The target is a phage protein from Hyphomicrobiales.

Target sequence: MIEVQRVGEGDPLDFEVVVREGESETRHRVTMSDVKSKQLTAGKHTPERCLEAAFRFLLDREPKESILARFDMSVISRYFPEFEQELPRYLSRL

Starting nanobody, with both chains numbered sequentially as shown: QVQLQESGGGLVQAGGSLRLSCAASGNILSKHRVGWYRQAPGKEREFVAAISSRGSTYYADSVKGRFTISRDNAKNTVYLQMNSLKPEDTAVYYCASEFGRYWGQGTQVTVSS

Modelled complex:
């Protein structure tokens, strides 16, 4: 289960993401510019839906404990070069 | 408490081959993506190749067809076979895991013309 909550007002957008699996959970602080959000979603999804899709992408590839506790959305492509190409598939399944 | 150690770097003539190894402590390879990155002097570190915990592989365009990433879970080791080396491949090569949480110390690869 992935829960996304916006926790700040301003630039960049600022979120807390909670990932729960059984009795364990992890919390992640994620920033993302509004421009990047619209680029990644082609303007068709909220930033919150964008983050949910991104975390589904990451969780298919890493356990939740390996996801960084704090990062900007742009960091994902540095370690997962396929991210922007694959993300539309995850967005379509929301 | 993950430790990563690269080895296998060295000096090689253009067109030659090297095989890099990334040895990991603990049970990192059964659960985590491992990637190779490189940094030439004065340049930013760049992605080279990665292998997922389930064996999927990914390559930078500059190395596709020349480099092959693989792993041996019994030895807790990830390999980068580098063929058809070019002077442009000269860099310090690093392995990393857990979304960049853990990095090795690096191994120098120098390709002479």
């Amino acid at each position: 289960m992935i829960e996304v909550q916006r926790v700040g007002e301003g630039d960049p957008l600022d979120f807390e993401v909670v990932v729960r699996e059984g009795e364990s959970e992890t919390r992640h602080r994620v920033t993302m510019s509004d421009v990047k959000s619209k680029q990644l979603t082609a303007g068709k999804h909220t930033p919150e839906r964008c983050l949910e899709a991104a975390f589904r992408f990451l969780l298919d590839r890493e356990p939740k404990e390996s996801i960084l506790a704090r990062f900007d959305m742009s960091v994902i492509s540095r370690y997962f070069p396929e991210f922007e190409q694959e993300l539309p598939r995850y967005l379509s399944r929301l | 408490q993950v430790q990563l150690q690269e080895s296998g770097g060295g000096l090689v003539q253009a067109g030659g081959s090297l095989r890099l190894s990334c040895a990991a402590s603990g049970n990192i390879l059964s659960k985590h993506r491992v990637g190779w990155y490189r940094q030439a002097p004065g340049k930013e570190r760049e992605f080279v190749a990665a292998i997922s915990s389930r064996g999927s592989t990914y390559y930078a365009d500059s190395v596709k067809g020349r480099f092959t990433i693989s792993r041996d879970n019994a030895k807790n080791t990830v390999y980068l076979q580098m063929n058809s080396l070019k002077p442009e491949d000269t860099a310090v090569y690093y392995c990393a895991s857990e979304f960049g949480r853990y990095w090795g110390q690096g191994t120098q690869v120098t390709v002479s013309s």

All structures and effects on binding here are a prediction model's presumably reasonable guesses, not measurements.

## Variant 1: CDR2 and CDR3

With p.Arg54Leu + p.Arg101Thr, the nanobody comes out behind its parent, the starting design, in the prediction. In the parent, CDR2's Arg54 has no lasting target contact, while CDR3's Arg101 rests on target Ser66 and hydrogen-bonds to the backbone of Glu65 and Ile67. Threonine may be too short to do that, but the variant has no reliable pose and either swap could be responsible.

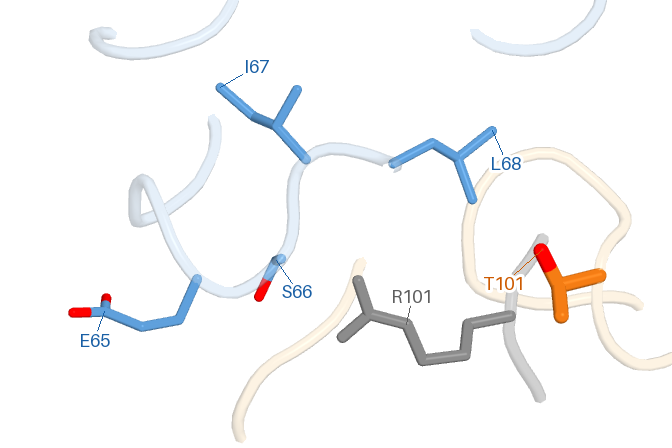
p.Arg101Thr near target Glu65, Ser66 and Ile67, with the old side chain gray, the new one orange and target residues blue. Dashes in these pictures mark polar contacts in a single prediction; the text goes by what most predictions agree on, which may be fewer bonds.

## Variant 2: position 33

p.Arg33Glu is predicted to bind more weakly. The parent's Arg33, in CDR1, forms a salt bridge with target Glu82, packs against Phe80 and makes hydrogen bonds involving backbone atoms with Glu62 and Tyr79. It also sits near the target's like-charged Arg61. Glutamate could relieve that repulsion, but would put a negative charge beside Glu82, probably a poor trade. The model cannot place this variant confidently.

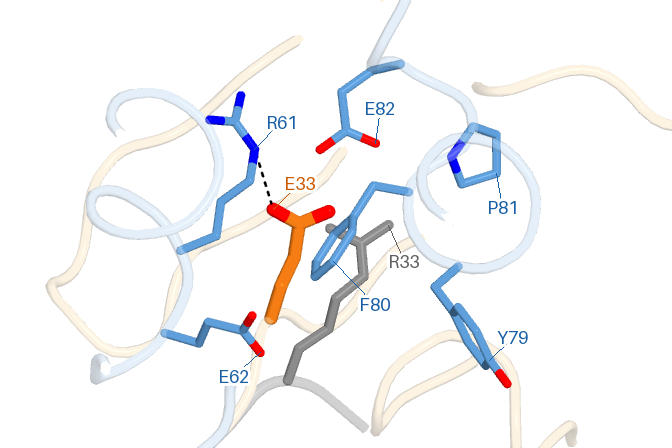
p.Arg33Glu with target Arg61, Glu62, Phe80 and Glu82.

## Variant 3: positions 53 and 100

For p.Ser53Met + p.Gly100Tyr, the modelled interaction gets weaker. The parent's Ser53, in CDR2, makes no steady contact, and Gly100, in CDR3, only grazes target Tyr79. Both swaps add bulk, and no dependable pose emerges to show whether either one fits.

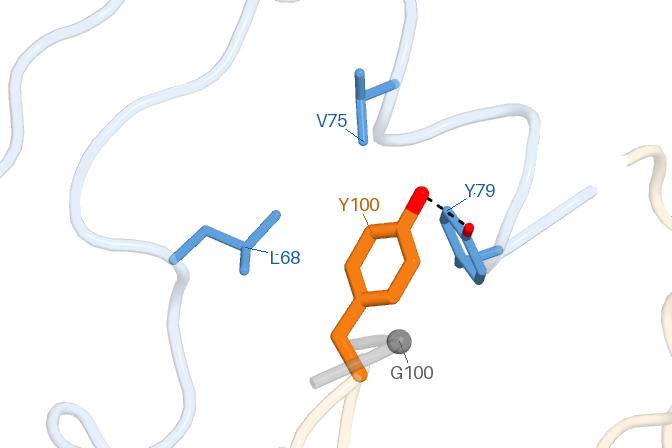
p.Gly100Tyr with target Leu68, Val75 and Tyr79.

## Variant 4: position 99

p.Phe99Ile is computed to be unfavorable. The parent's Phe99, in CDR3, nestles among target Leu58, Ile67, Leu68, Phe71, Val75, Ile76, Tyr79 and Phe80. Isoleucine is hydrophobic too, but it is shorter and branches next to the backbone, so it may not reach far enough into this pocket. Its placement is uncertain.

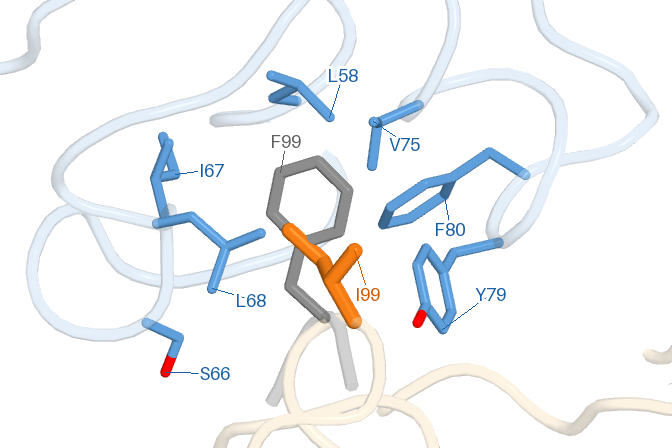
p.Phe99Ile, overlaid on the parent's pose, among target Leu58, Ile67, Leu68 and Phe80.

## Variant 5: position 99 again

p.Phe99Leu also comes out behind in the prediction, with no trustworthy pose. Leucine branches one carbon farther out than isoleucine, yet still lacks phenylalanine's length. Hydrophobicity alone seems insufficient for the pocket around target Leu58 and Phe80, and reach or shape probably matters too.

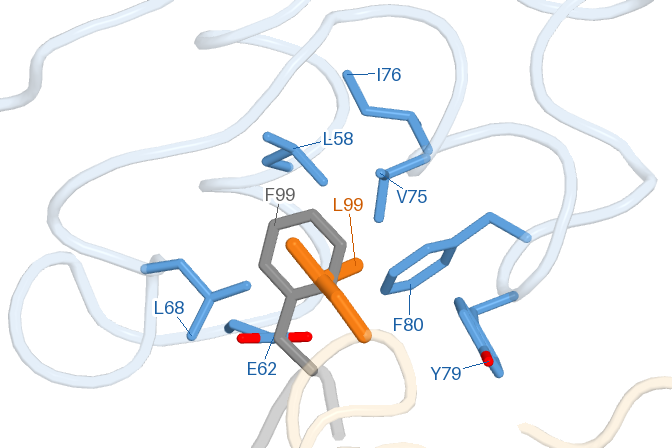
p.Phe99Leu with target Leu58, Leu68, Ile76 and Phe80.

## Variant 6: positions 58 and 98

The pair p.Tyr58His + p.Glu98Lys is predicted to bind more weakly. In the parent, CDR2's Tyr58 lies against target Glu82, and CDR3's Glu98 against target Ser66. One swap shrinks a ring and the other reverses a charge. Their effects cannot be separated, and the model settles on no clear binding mode.

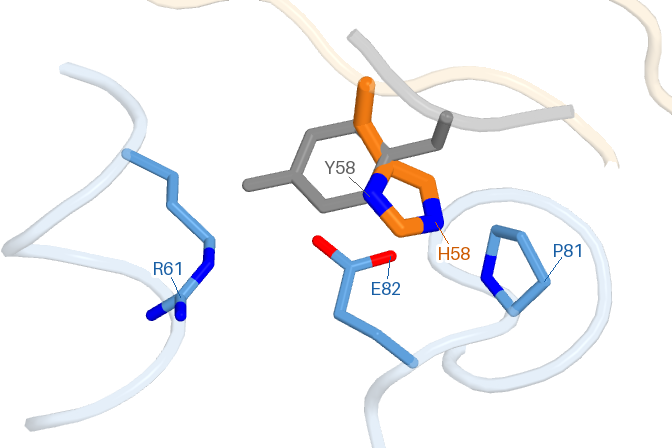
p.Tyr58His near target Arg61, Pro81 and Glu82.

## Variant 7: positions 33 and 100

p.Arg33Trp + p.Gly100Ile makes the modelled interaction weaker. Tryptophan cannot reproduce binder Arg33's salt bridge to target Glu82, and isoleucine adds bulk where Gly100 skims target Tyr79. Either could hurt, and the pose is too uncertain to say which.

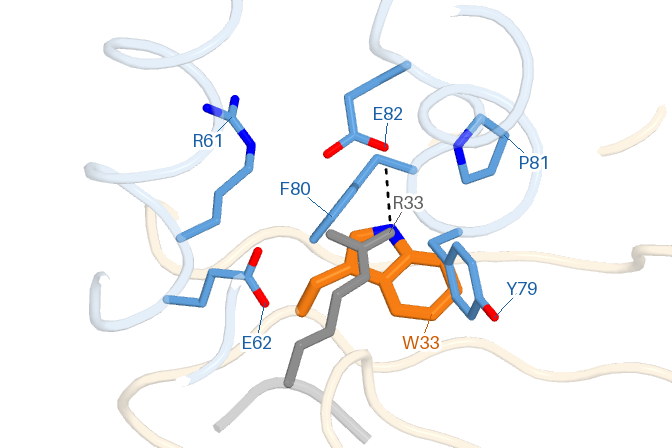
p.Arg33Trp with target Arg61, Tyr79, Phe80 and Glu82.

## Variant 8: position 100

p.Gly100Leu is computed to be unfavorable, and it yields no convincing pose. This isolates a position that earlier changed only in pairs. Although Gly100 has little contact with target Tyr79, tyrosine, isoleucine and leucine here all appear in variants that fall behind. The CDR3 loop may need glycine's backbone freedom, or there may be no room for a large side chain.

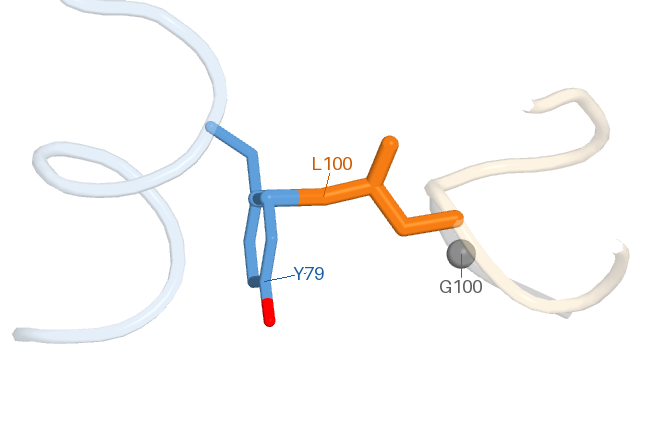
p.Gly100Leu beside target Tyr79.

## Variant 9: position 58

p.Tyr58Arg comes out behind in the prediction. Since the binder's Tyr58 packs against target Glu82, arginine could in principle form a salt bridge there, but no reliable pose supports one. The broad tyrosine side chain may suit this surface better, and binder Arg33 already supplies a positive partner for that glutamate.

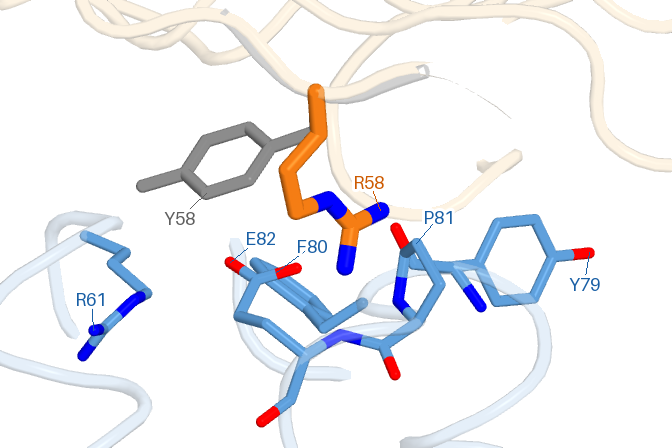
p.Tyr58Arg, overlaid on the parent's pose, near target Phe80, Pro81 and Glu82.

## Variant 10: position 53

p.Ser53Arg is predicted to bind much more tightly. Where serine had no stable contact, the binder's Arg53 packs against target Arg61 and hydrogen-bonds to the backbone of Asp60 and Arg61, in a helix. Binder Arg101 also gains a hydrogen bond to the backbone of target Ser66.

Arginine's length and hydrogen-bond donors probably explain the gain. Backbone carbonyls make good partners for it, even on a positively charged residue like target Arg61. The methionine tried earlier in a pair has length but no such donors. This variant becomes the parent.

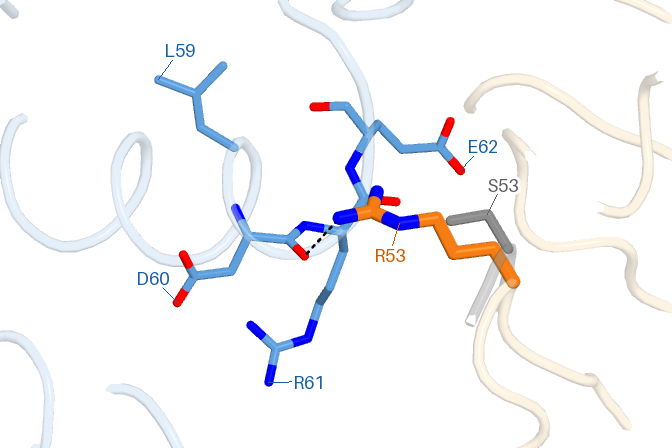
p.Ser53Arg with target Leu59, Asp60, Arg61 and Glu62.

## Variant 11: positions 58 and 99

With p.Tyr58Phe + p.Phe99Ile, the modelled interaction gets far weaker than the new parent's, and the pose becomes unreliable. The first swap removes a hydroxyl from the ring against target Glu82, and the second shortens the side chain in the hydrophobic pocket. Isoleucine was already unfavorable alone in the starting design, so this says little about the hydroxyl.

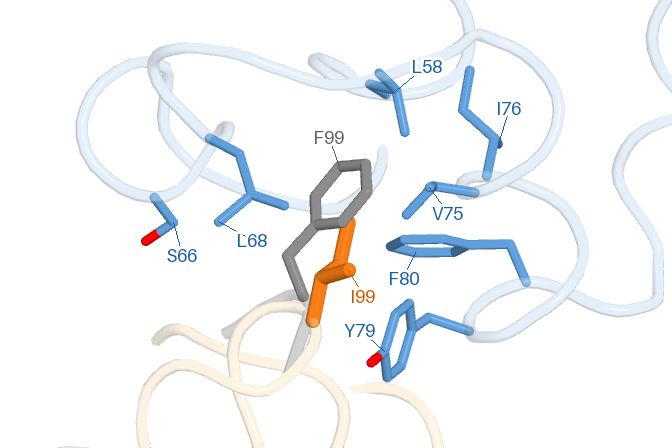
p.Phe99Ile, overlaid on the parent's pose, with target Leu58, Leu68, Tyr79 and Phe80.

## Variant 12: position 101

p.Arg101Gln comes out about level in the prediction. Binder Arg101 hydrogen-bonds to the backbone of target Glu65, Ser66 and Ile67. Glutamine keeps only the Ser66 bond and packs against target Leu68, while binder His32 loses its hydrogen bond to Ser66. The new packing may offset those losses, and a positive charge appears optional here. The parent keeps Arg101.

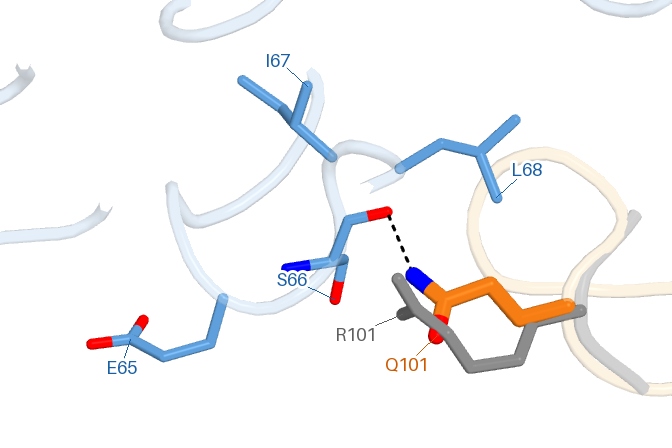
p.Arg101Gln with target Glu65, Ser66, Ile67 and Leu68.

## Variant 13: position 33

p.Arg33Phe is computed to be strongly unfavorable. A phenyl ring could in principle pack against target Tyr79 and Phe80, but it offers neither side-chain hydrogen bonds nor a charge for Glu82. The model finds no secure placement, which suggests that arginine's polar end matters more than added hydrophobic surface.

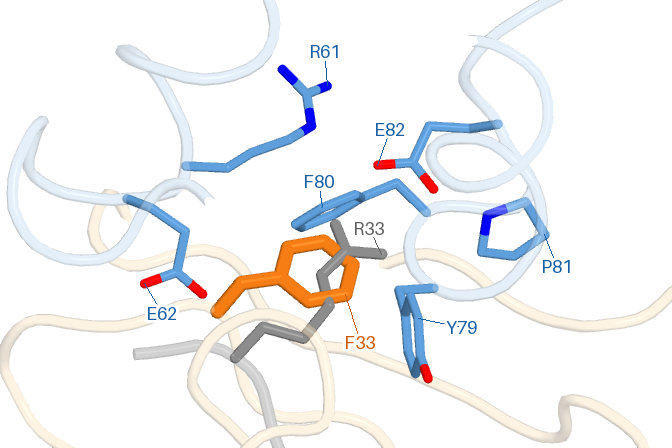
p.Arg33Phe with target Tyr79, Phe80 and Glu82.

## Variant 14: positions 98 and 101

p.Glu98Gly + p.Arg101Lys leaves predicted binding essentially unchanged. The parent's Glu98 hydrogen-bonds to target Ser66, and Arg101 to the backbone around it. Gly98 only brushes target Glu62 and Ser66, Lys101 has little contact with Glu65 and Ser66, and binder Phe99 loses touch with target Val75. The contacts do not explain why this costs so little. Neither swap is carried forward.

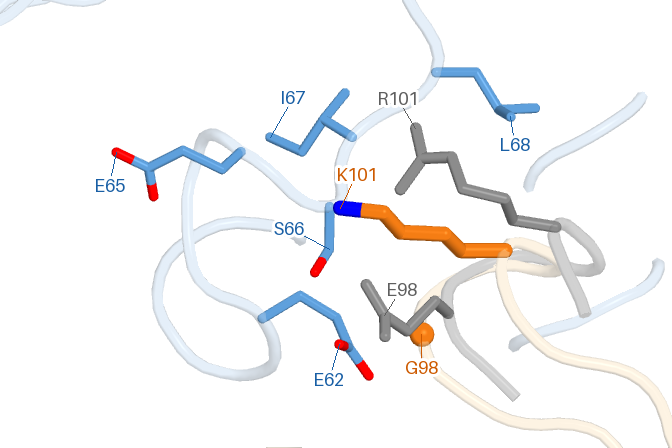
p.Glu98Gly + p.Arg101Lys near target Glu62, Glu65 and Ser66.

## Variant 15: position 33

p.Arg33Asn is predicted to bind more weakly. Asparagine retains the backbone hydrogen bond with target Glu62 and the packing on Phe80, but loses the Tyr79 hydrogen bond and the Glu82 salt bridge.

Other contacts shift too. Binder Arg53 trades its backbone bond with target Arg61 for one with Leu59 and packs against Glu62, and binder Arg54 forms a salt bridge with target Asp60. Binder Phe99 loses target Val75, and binder Arg101 loses its bond to target Glu65. The gains apparently fall short. Like every replacement tried here, asparagine lacks arginine's long, positively charged side chain.

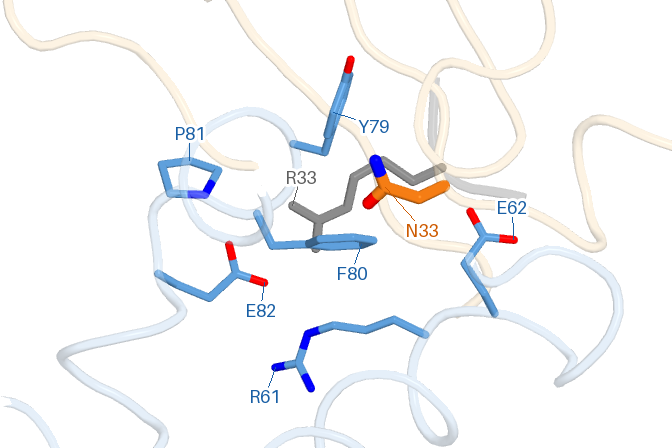
p.Arg33Asn with target Glu62, Tyr79, Phe80 and Glu82.

## Variant 16: position 98

p.Glu98Asn comes out far behind in the prediction. Asparagine still hydrogen-bonds to target Ser66 but no longer packs against it. Binder Phe99 loses its contact with target Val75, and binder Arg101 its bond to the Glu65 backbone. Variant 14 gave up similar contacts, along with the same negative charge, at little cost, so these losses do not account for the size of the drop.

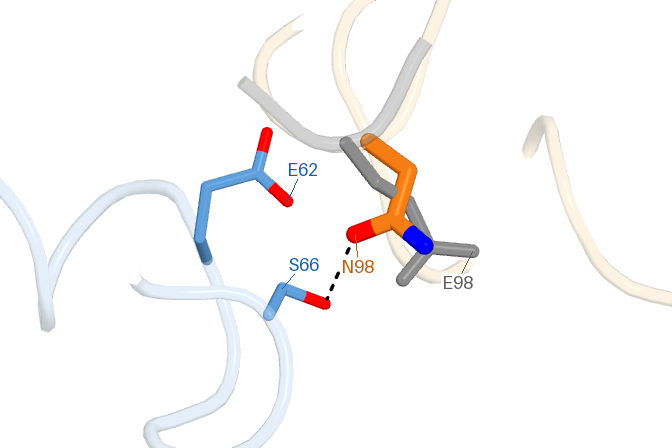
p.Glu98Asn beside target Glu62 and Ser66.

## Variant 17: positions 31 and 99

For p.Lys31Arg + p.Phe99Met, the modelled interaction gets stronger. In CDR1, Arg31 only grazes target Glu62 and Pro63, as lysine did. Binder Met99 keeps the packing against target Leu58, Ile67, Leu68 and Phe80 but gives up Val75, Ile76 and Tyr79.

Long, flexible and unbranched, methionine may reach into the pocket in a way that leucine and isoleucine cannot. Still, the contacts show no obvious source for the gain, and neither swap is tested alone, so the credit belongs to the pair. Both are kept.

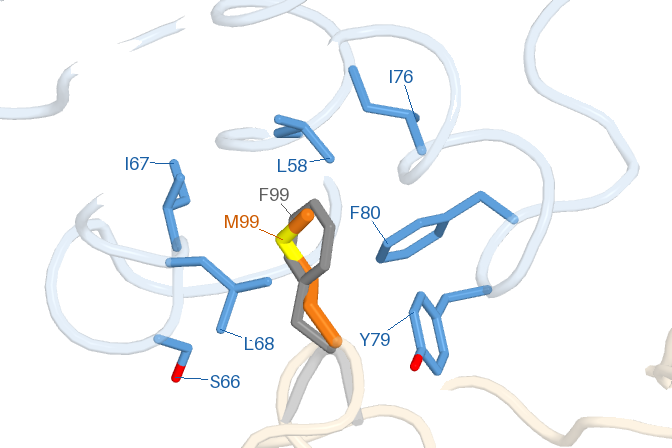
p.Phe99Met among target Leu58, Ile67, Leu68 and Phe80.

## The final design and the target's preferences

The best design overall carries p.Lys31Arg + p.Ser53Arg + p.Phe99Met. It is predicted to bind much more tightly than the start, with moderate confidence in the modelled interface.

Final sequence: QVQLQESGGGLVQAGGSLRLSCAASGNILSRHRVGWYRQAPGKEREFVAAISRRGSTYYADSVKGRFTISRDNAKNTVYLQMNSLKPEDTAVYYCASEMGRYWGQGTQVTVSS

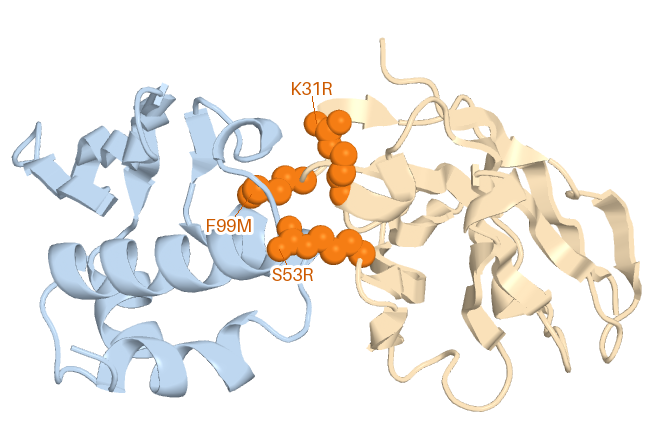
The whole final complex, with the target pale blue, the binder pale orange and the side chains that differ from the start as orange spheres.

The predictions favor a hydrophobic side chain with enough reach at binder position 99, in the pocket formed by target Leu58, Ile67, Leu68 and Phe80. Phenylalanine serves, as does methionine alongside binder Arg31. They also favor arginine at binder position 33, spanning target Tyr79, Phe80 and Glu82, and at position 53, bonding to the backbone of target Asp60 and Arg61.

Around these, the predictions support keeping binder Tyr58 against target Pro81 and Glu82, Glu98 beside target Ser66, and Gly100. Binder position 101 is more forgiving, accepting glutamine, or lysine when paired with Gly98. Binder His32 contacts target Glu62, Pro63 and Ser66, while framework Tyr37 and Trp103 pack against target Tyr79, and framework Phe47 against target Pro81, though none of these binder residues is varied.

On the binder, the predictions argue against acidic, aromatic or short polar replacements at 33, arginine at 58, asparagine at 98, leucine or isoleucine at 99, and bulk at 100.